# An antibody against the helix and strand of ribosomal protein bS6

How does an antibody grip a surface that is partly charged helix and partly exposed strand? This site on bacterial small ribosomal subunit protein bS6 offers acidic side chains, small hydrophobic patches and backbone groups, and each needs a partner worth the water it displaces. All structures and outcomes here are computed predictions, plausible but untested by experiment.

The target sequence: MARKVAVKKAKIEEQELRDYELVVILNPDIAEDDLEATLGKINQFIGDKGGTIDSVEQWGKRKLAYPLKHFTEGSYVLVRFKLGAKLTGELEANLRISEAVLRHLLVKLSD

The starting antibody Fv: VH: QVQLKQSGPGLVQPSQSLSITCTVSGFSLTDQNIHWVRQSPGKGLEWLGVIEYDGDTSYNTPFTSRLSINKDNSKSQVFFKMNSLQSNDTAIYYCARARNRYTNFFHYWGQGTLVTVSA VL: DILLTQSPVILSVSPGERVSFSCRASQSAGSMLHWYQQRTNGSPRLLIKYANTLNSGIPSRFSGSGSGTDFTLSINSVESEDIADYYCQQGVSSPWTFGAGTKLELK

Folding the sequences together gives this model.
Amino acid sequence: MARKVAVKKAKIEEQELRDYELVVILNPDIAEDDLEATLGKINQFIGDKGGTIDSVEQWGKRKLAYPLKHFTEGSYVLVRFKLGAKLTGELEANLRISEAVLRHLLVKLSD
Amino acid sequence: QVQLKQSGPGLVQPSQSLSITCTVSGFSLTDQNIHWVRQSPGKGLEWLGVIEYDGDTSYNTPFTSRLSINKDNSKSQVFFKMNSLQSNDTAIYYCARARNRYTNFFHYWGQGTLVTVSA
Amino acid sequence: DILLTQSPVILSVSPGERVSFSCRASQSAGSMLHWYQQRTNGSPRLLIKYANTLNSGIPSRFSGSGSGTDFTLSINSVESEDIADYYCQQGVSSPWTFGAGTKLELK
């Protein structure tokens, strides 16, 4: 086991940050621990890649306009953040393979 | 249910070492990080370090030369050791866990271990 | 390191009053600012996560607001069980740092 300096961060890439809004629709029956883990992974990815989290809003369960994976409701979370544009593809790929995520929508908030 | 139970209070003489065991239940140490935080009259709540799910450690800079955190996953125990204690190290020491290993706020706390460094 | 400055040091209020606690960060924490309650002889208890989200089991009289460098914890109608110390903690940059706390007492 090795001792390390207190700060543990991934190397930060020098990139122009853009503003994004991410809506994540989660399994409505998700346990609180799994919800927190999903949010934690999103926030950690953004932070590790040199981005910043501007807000996290949990909107709770909402009825879906049509079923997703046999669910008629979903738990909505809205994340506003800054991230390098080149990294958004990796973020979306991570969301697509998450079993807890029924759907996501990533919107760039530039002018 | 998640629990973190700490070994009892200690009286430590100056320059001696402090050892605290945090015994966890309701989860595996291979899945979660265990953080250490102390609370002293002089500096309030102060993050000391973490042992991660994979055994990697990180320490707050002032403590890197005298703090060591180890664990035994099979016994569900985390071992906190700090050397060369002085009077300003008198504090309540906590082990703590976030809800998951990806977040950096602490939902689960041990009961605290009062450590008094005598003159 | 991100310094968190809490004010005031002590709040004295009557039961039923609204109270607000201030936390200022020395650099932006975005929304990664969390609040704890600590009663006498107790361990810290997570109240608010991500600046504005109640932790499970926390009464709705607690609320949080702010982003960037200025954050507020509020209790809209103080009860006797709310007598405690209150701490903010940033989760954006290691080392994870805490404010010095605000003591809430009833008149």

H: and L: mark the binder's heavy and light chains, and unprefixed residues belong to the target. Numbering is sequential along each chain. Every variant is built on and compared with the current lead, at first the starting design.

## The acidic patch and the light-chain loops

Is the variant with H:R99N, H:T103Q and L:S56T predicted to bind more strongly? No, it appears to bind more weakly. In the current lead, H:R99 in CDR-H3 forms salt bridges with E32 and D33, H:T103 grazes E36 and G40, and L:S56 in CDR-L2 hydrogen-bonds to E32. The variant has no reliable pose. Losing the positive charge is a plausible cause, though the swaps cannot be separated.

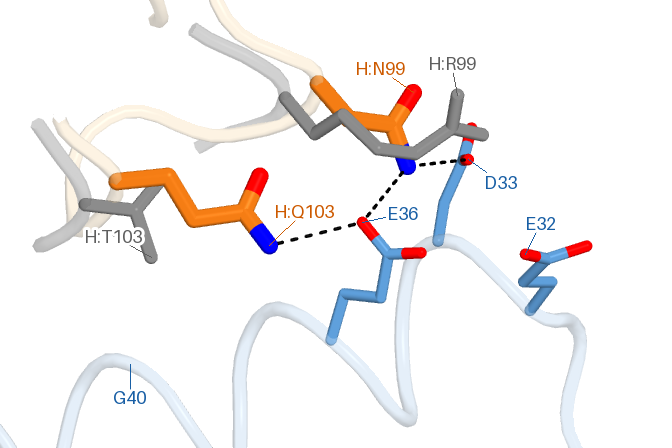
H:R99N and H:T103Q near E32, D33 and E36, with old side chains gray, new ones orange and target residues blue. Here and below, any dashes link polar atoms that lie close in one sampled model; a bond that most other predictions lack is treated as absent in the text.

Do L:V92I and L:S94V reduce predicted binding? Yes, they reduce it. Both sit in CDR-L3, where L:V92 has no lasting target contact and L:S94 only brushes V7 and K8. Such sparse contacts do not explain why the variant's placement becomes uncertain.

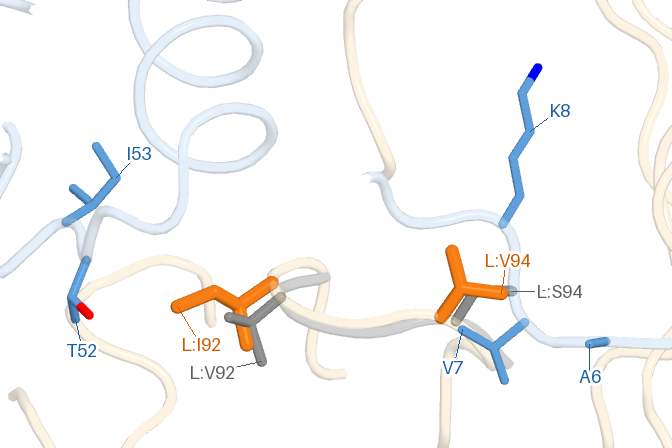
L:S94V and L:V92I with V7, K8, T52 and I53.

Would ordering L:M32L with L:K49Y be expected to hurt binding? Yes, binding suffers in the model. L:M32 in CDR-L1 rests on I53, while framework residue L:K49 forms salt bridges with E32 and E36. Leucine stays hydrophobic, but tyrosine brings a bulky neutral ring to the acids. That may be why no clear pose emerges, although neither swap is tested alone.

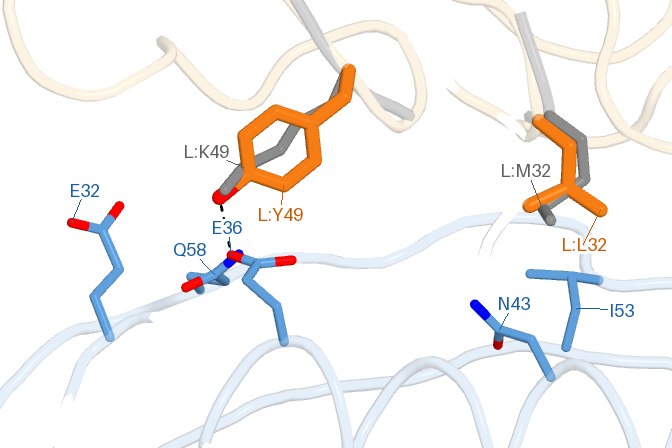
L:K49Y and L:M32L with E32, E36 and I53.

## Aromatic contacts along the helix

Is the variant with H:Y102N and L:S93N predicted to bind more tightly? No, it appears weaker, with no settled position. H:Y102 in CDR-H3 lies against G40 and K41, whereas L:S93 in CDR-L3 makes no steady contact. Glycine leaves a flat spot on a helix, which asparagine probably covers less well than a ring does.

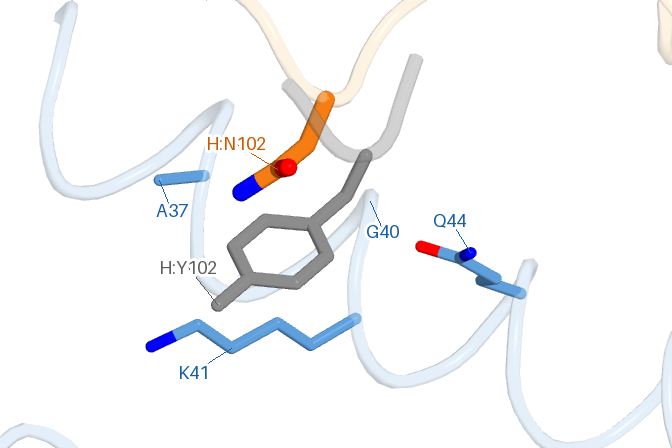
H:Y102N beside A37, G40, K41 and Q44.

Does L:Y50V reduce binding in the model? Yes, predicted binding falls. This CDR-L2 tyrosine spans helix and strand, hydrogen-bonding to N43 and leaning on V56. Valine has neither the hydroxyl nor the reach, which likely explains why the variant cannot be placed reliably.

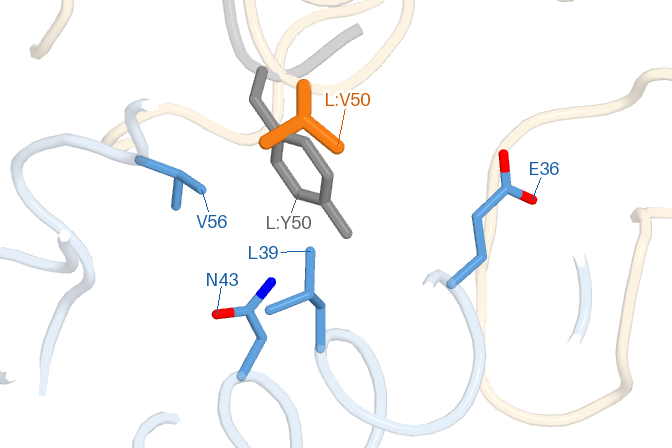
L:Y50V with L39, N43 and V56.

Before H:Y102H goes on an order sheet, is it expected to hurt binding? Yes, binding suffers, and the pose is uncertain. Histidine keeps a ring for the surface at G40 and K41, but a smaller, more polar one. Aromatic character alone seems insufficient here.

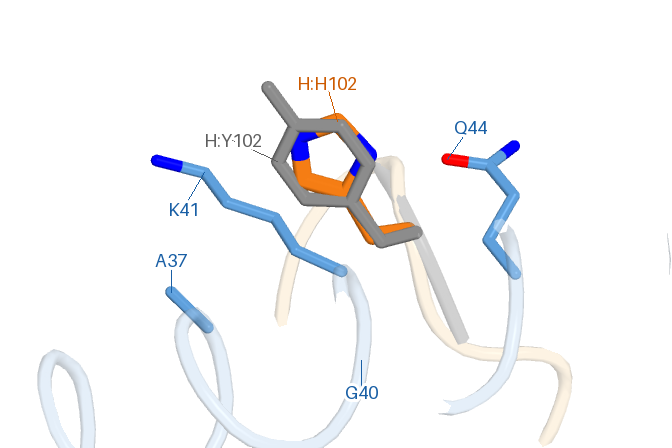
H:Y102H beside G40 and K41.

## The strand edge and its surroundings

Is the L:S31A variant predicted to bind more strongly? Yes, it appears to bind far more strongly and becomes the current lead. This CDR-L1 position keeps its backbone hydrogen bond to I53 and its contact with S55, and alanine now also packs against I53. Framework residue L:S67 gains a hydrogen bond to the D54 backbone. Shedding a hydroxyl that is costly to bury may let the loop sit more snugly along the strand.

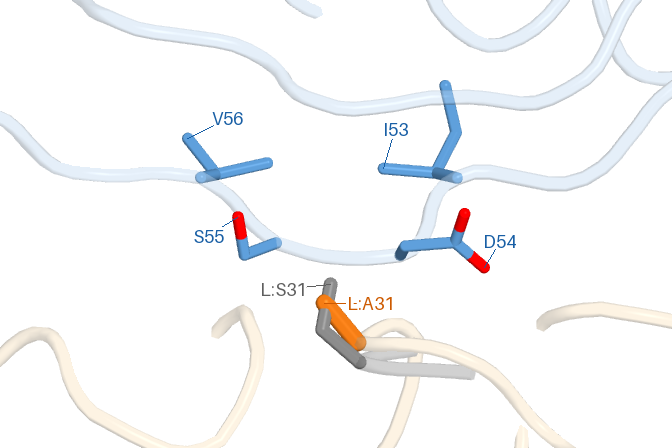
L:S31A against I53, D54, S55 and V56.

Do H:N100L, H:F105Y and L:Y50E together reduce predicted binding? Yes, sharply, leaving no dependable pose. In CDR-H3, H:N100 hydrogen-bonds to the E36 backbone and touches A37, while H:F105 just grazes E36. Leucine cannot make that side-chain bond, and glutamate replaces the L:Y50 ring with a negative charge near an acidic helix. Any of the swaps could contribute.

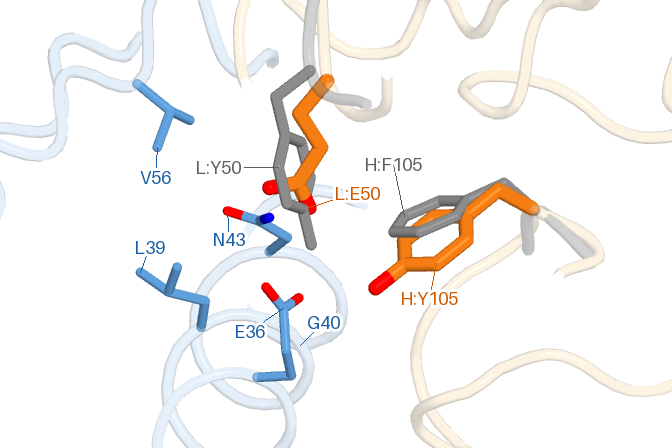
L:Y50E and H:F105Y laid onto the earlier design's pose, near E36, N43 and V56.

Is L:G30R expected to hurt binding? Yes, it suffers badly in the model. This CDR-L1 glycine barely meets I53 and D54. Arginine might seem a good partner for the aspartate, yet no convincing pose results. The loop may need glycine's small size or backbone freedom this close to the strand.

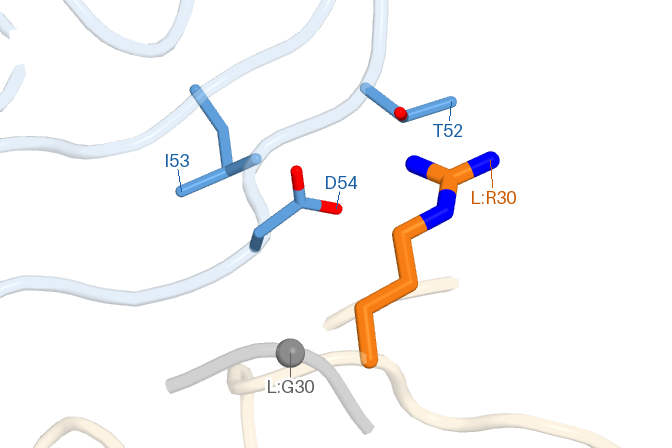
L:G30R near T52, I53 and D54.

Is the H:G55D variant predicted to bind more strongly? No, it appears comparable, and the current lead stays. Neither glycine nor aspartate at this CDR-H2 position keeps contact with the target, so the added charge probably has little to act on.

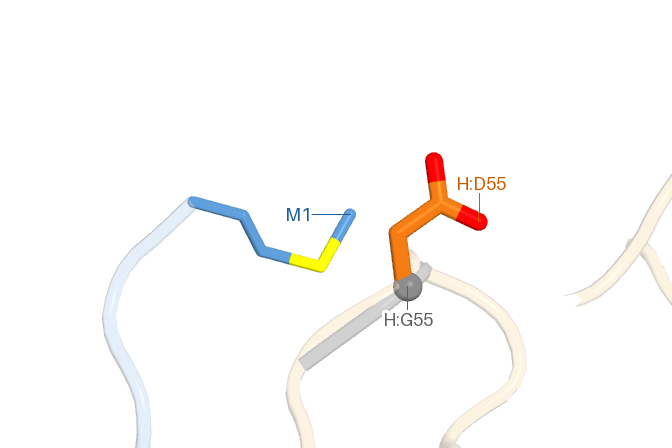
H:G55D with target residue M1, the old binder laid onto the new pose.

Do L:A31T and L:N52W reduce modelled binding? Yes, greatly. The pose shifts: L:T31 makes its backbone hydrogen bond with D54 in place of I53, still touches S55, and bonds to the V56 backbone. In CDR-L2, L:N52 only skimmed V56, whereas L:W52 lies against E57. The bond from L:S67 to D54 disappears. The added bulk seems to push the binder along the strand, and the new contacts fail to compensate.

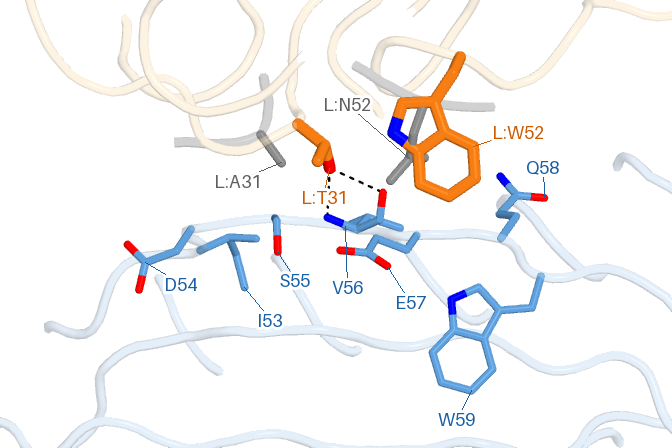
L:A31T and L:N52W along the stretch from I53 to W59.

## CDR-H3 and the light-chain face

Would ordering H:Y102K be expected to hurt binding? Yes, predicted binding suffers severely, and the variant finds no clear seat. Lysine trades the flat ring over G40 for a flexible chain and brings a positive charge toward K41. Together with asparagine and histidine, it suggests a need for a broad, largely nonpolar surface.

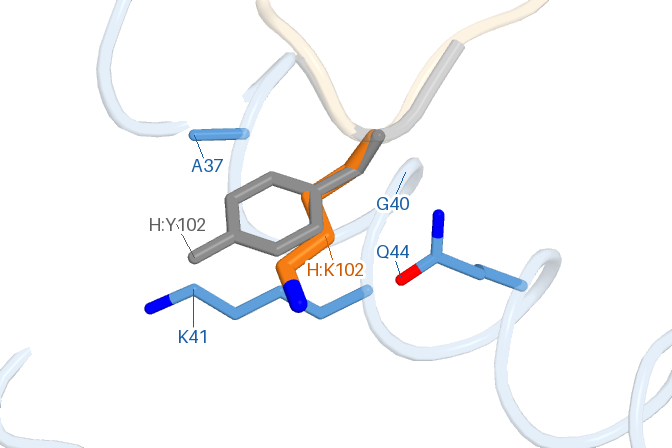
H:Y102K laid onto the earlier design's pose, beside G40 and K41.

Is the variant with H:R99K, H:N100W and H:R101S predicted to bind more strongly? No, it appears far weaker, and its placement is unresolved. Lysine keeps the charge facing E32 and D33 but lacks arginine's forked hydrogen-bonding head. Tryptophan puts bulk where H:N100 bonds to the E36 backbone, while H:R101 has no steady contact to lose. The individual costs are unknown.

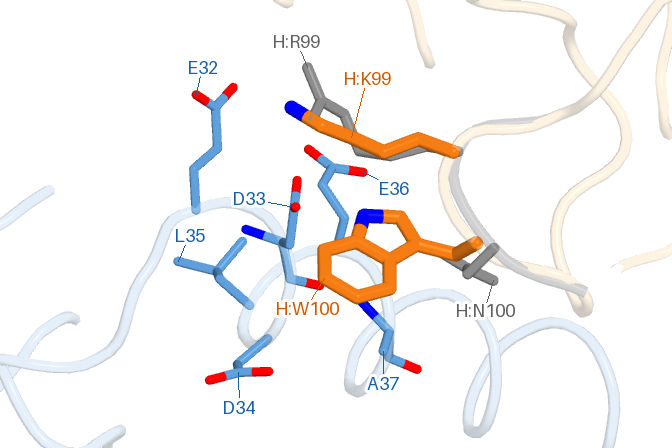
H:N100W and H:R99K laid onto the earlier design's pose, near E32, D33, E36 and A37.

Do L:K49H and L:V92H reduce predicted binding? No, they increase it, and both pass into the current lead. L:H49 gives up lysine's salt bridges to E32 and E36 but still packs against E36 and hydrogen-bonds to it. L:H92 reaches T52, where valine had no steady contact, and H:Y59 gains backbone hydrogen bonds with K4 and A6. Credit cannot be divided, but the lysine is evidently dispensable. Histidine's compactness may suit this spot better than the earlier tyrosine.

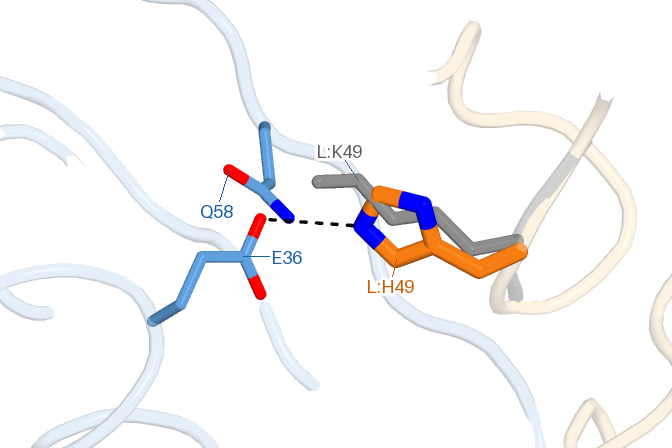
L:K49H with E36 and Q58, the old binder laid onto the new pose.

Before H:Y102W, L:M32L and L:T53I are ordered together, are they expected to hurt binding? No, they help in the model, and this variant becomes the current lead. H:W102 covers A37, G40 and K41, as tyrosine does in the preceding design, and L:L32 keeps the contact with I53. In CDR-L2, L:I53 packs against V56 and Q58, which threonine scarcely reached. The H:Y59 bonds vanish, as does a salt bridge from H:D56 to K4. Fuller hydrophobic packing may outweigh those losses, though no swap is isolated. L:M32L has now appeared in both a weaker and a stronger combination.

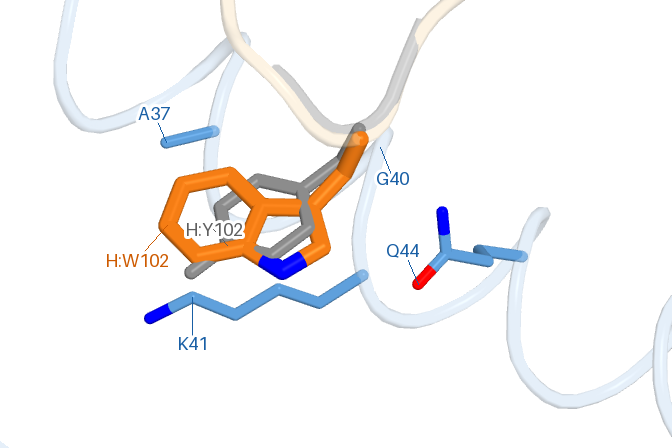
H:Y102W over A37, G40, K41 and Q44.

## The strand from I53 to Q58

Is the L:A31E variant predicted to bind more strongly? No, it appears to bind much more weakly, with no trustworthy pose. L:A31 sits against I53, D54 and S55 while bonding to the I53 backbone. Glutamate probably crowds this close fit and brings a like charge toward D54.

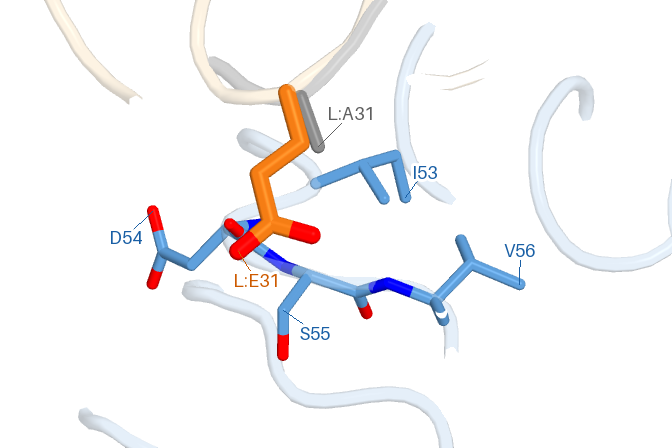
L:A31E laid onto the earlier design's pose, beside I53, D54 and S55.

Do H:R101Y, L:A31S and L:I53Y reduce predicted binding? Yes, by a wide margin, and the model cannot settle on a pose. H:R101 only grazes Q44, and tyrosine may be too large for the place L:I53 fills against V56 and Q58. Restoring L:S31 reverses a swap that helped greatly on its own, making it a likely contributor.

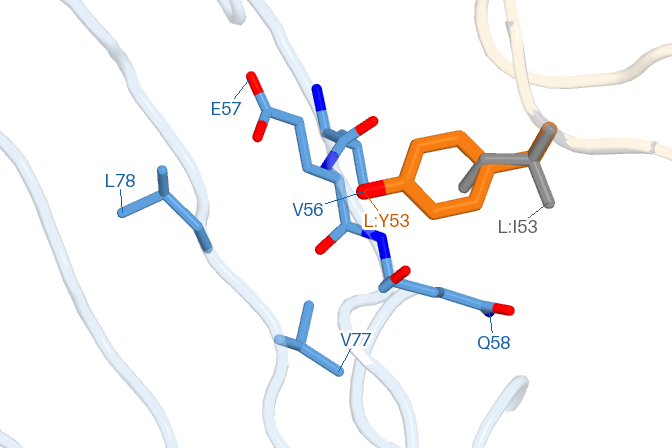
L:I53Y laid onto the earlier design's pose, near V56, E57 and Q58.

## What the target wants

The best design carries H:Y102W, L:S31A, L:M32L, L:K49H, L:T53I and L:V92H. It is predicted to bind far better than the start, and its modelled interface is well defined.

Its sequence: VH: QVQLKQSGPGLVQPSQSLSITCTVSGFSLTDQNIHWVRQSPGKGLEWLGVIEYDGDTSYNTPFTSRLSINKDNSKSQVFFKMNSLQSNDTAIYYCARARNRWTNFFHYWGQGTLVTVSA VL: DILLTQSPVILSVSPGERVSFSCRASQSAGALLHWYQQRTNGSPRLLIHYANILNSGIPSRFSGSGSGTDFTLSINSVESEDIADYYCQQGHSSPWTFGAGTKLELK

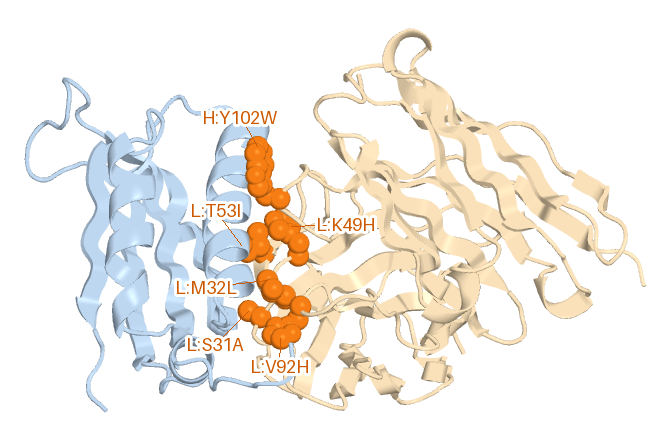
The final complex, with the target pale blue, the binder pale orange and side chains that differ from the start as orange spheres.

Along the helix, the predictions favor H:R99 against E32 and D33, H:N100 bonding to the E36 backbone, and a compact hydrogen-bonding residue such as L:H49 beside E36, although these positions were changed only in combinations. They favor a large aromatic like H:W102 over A37, G40 and K41, and L:Y50 linking L39 and N43 to V56.

Along the strand, they favor a close backbone fit. L:G30 stays small, L:A31 pairs with I53, and L:N52 and L:S67 bond to the backbones of V56 and D54. Medium-sized hydrophobic side chains complete the fit, with L:L32 on I53 and L:I53 on V56 and Q58.

The predictions argue against bulk or charge in place of L:G30 and L:A31, smaller polar or charged residues in place of H:W102, and removing the ring of L:Y50.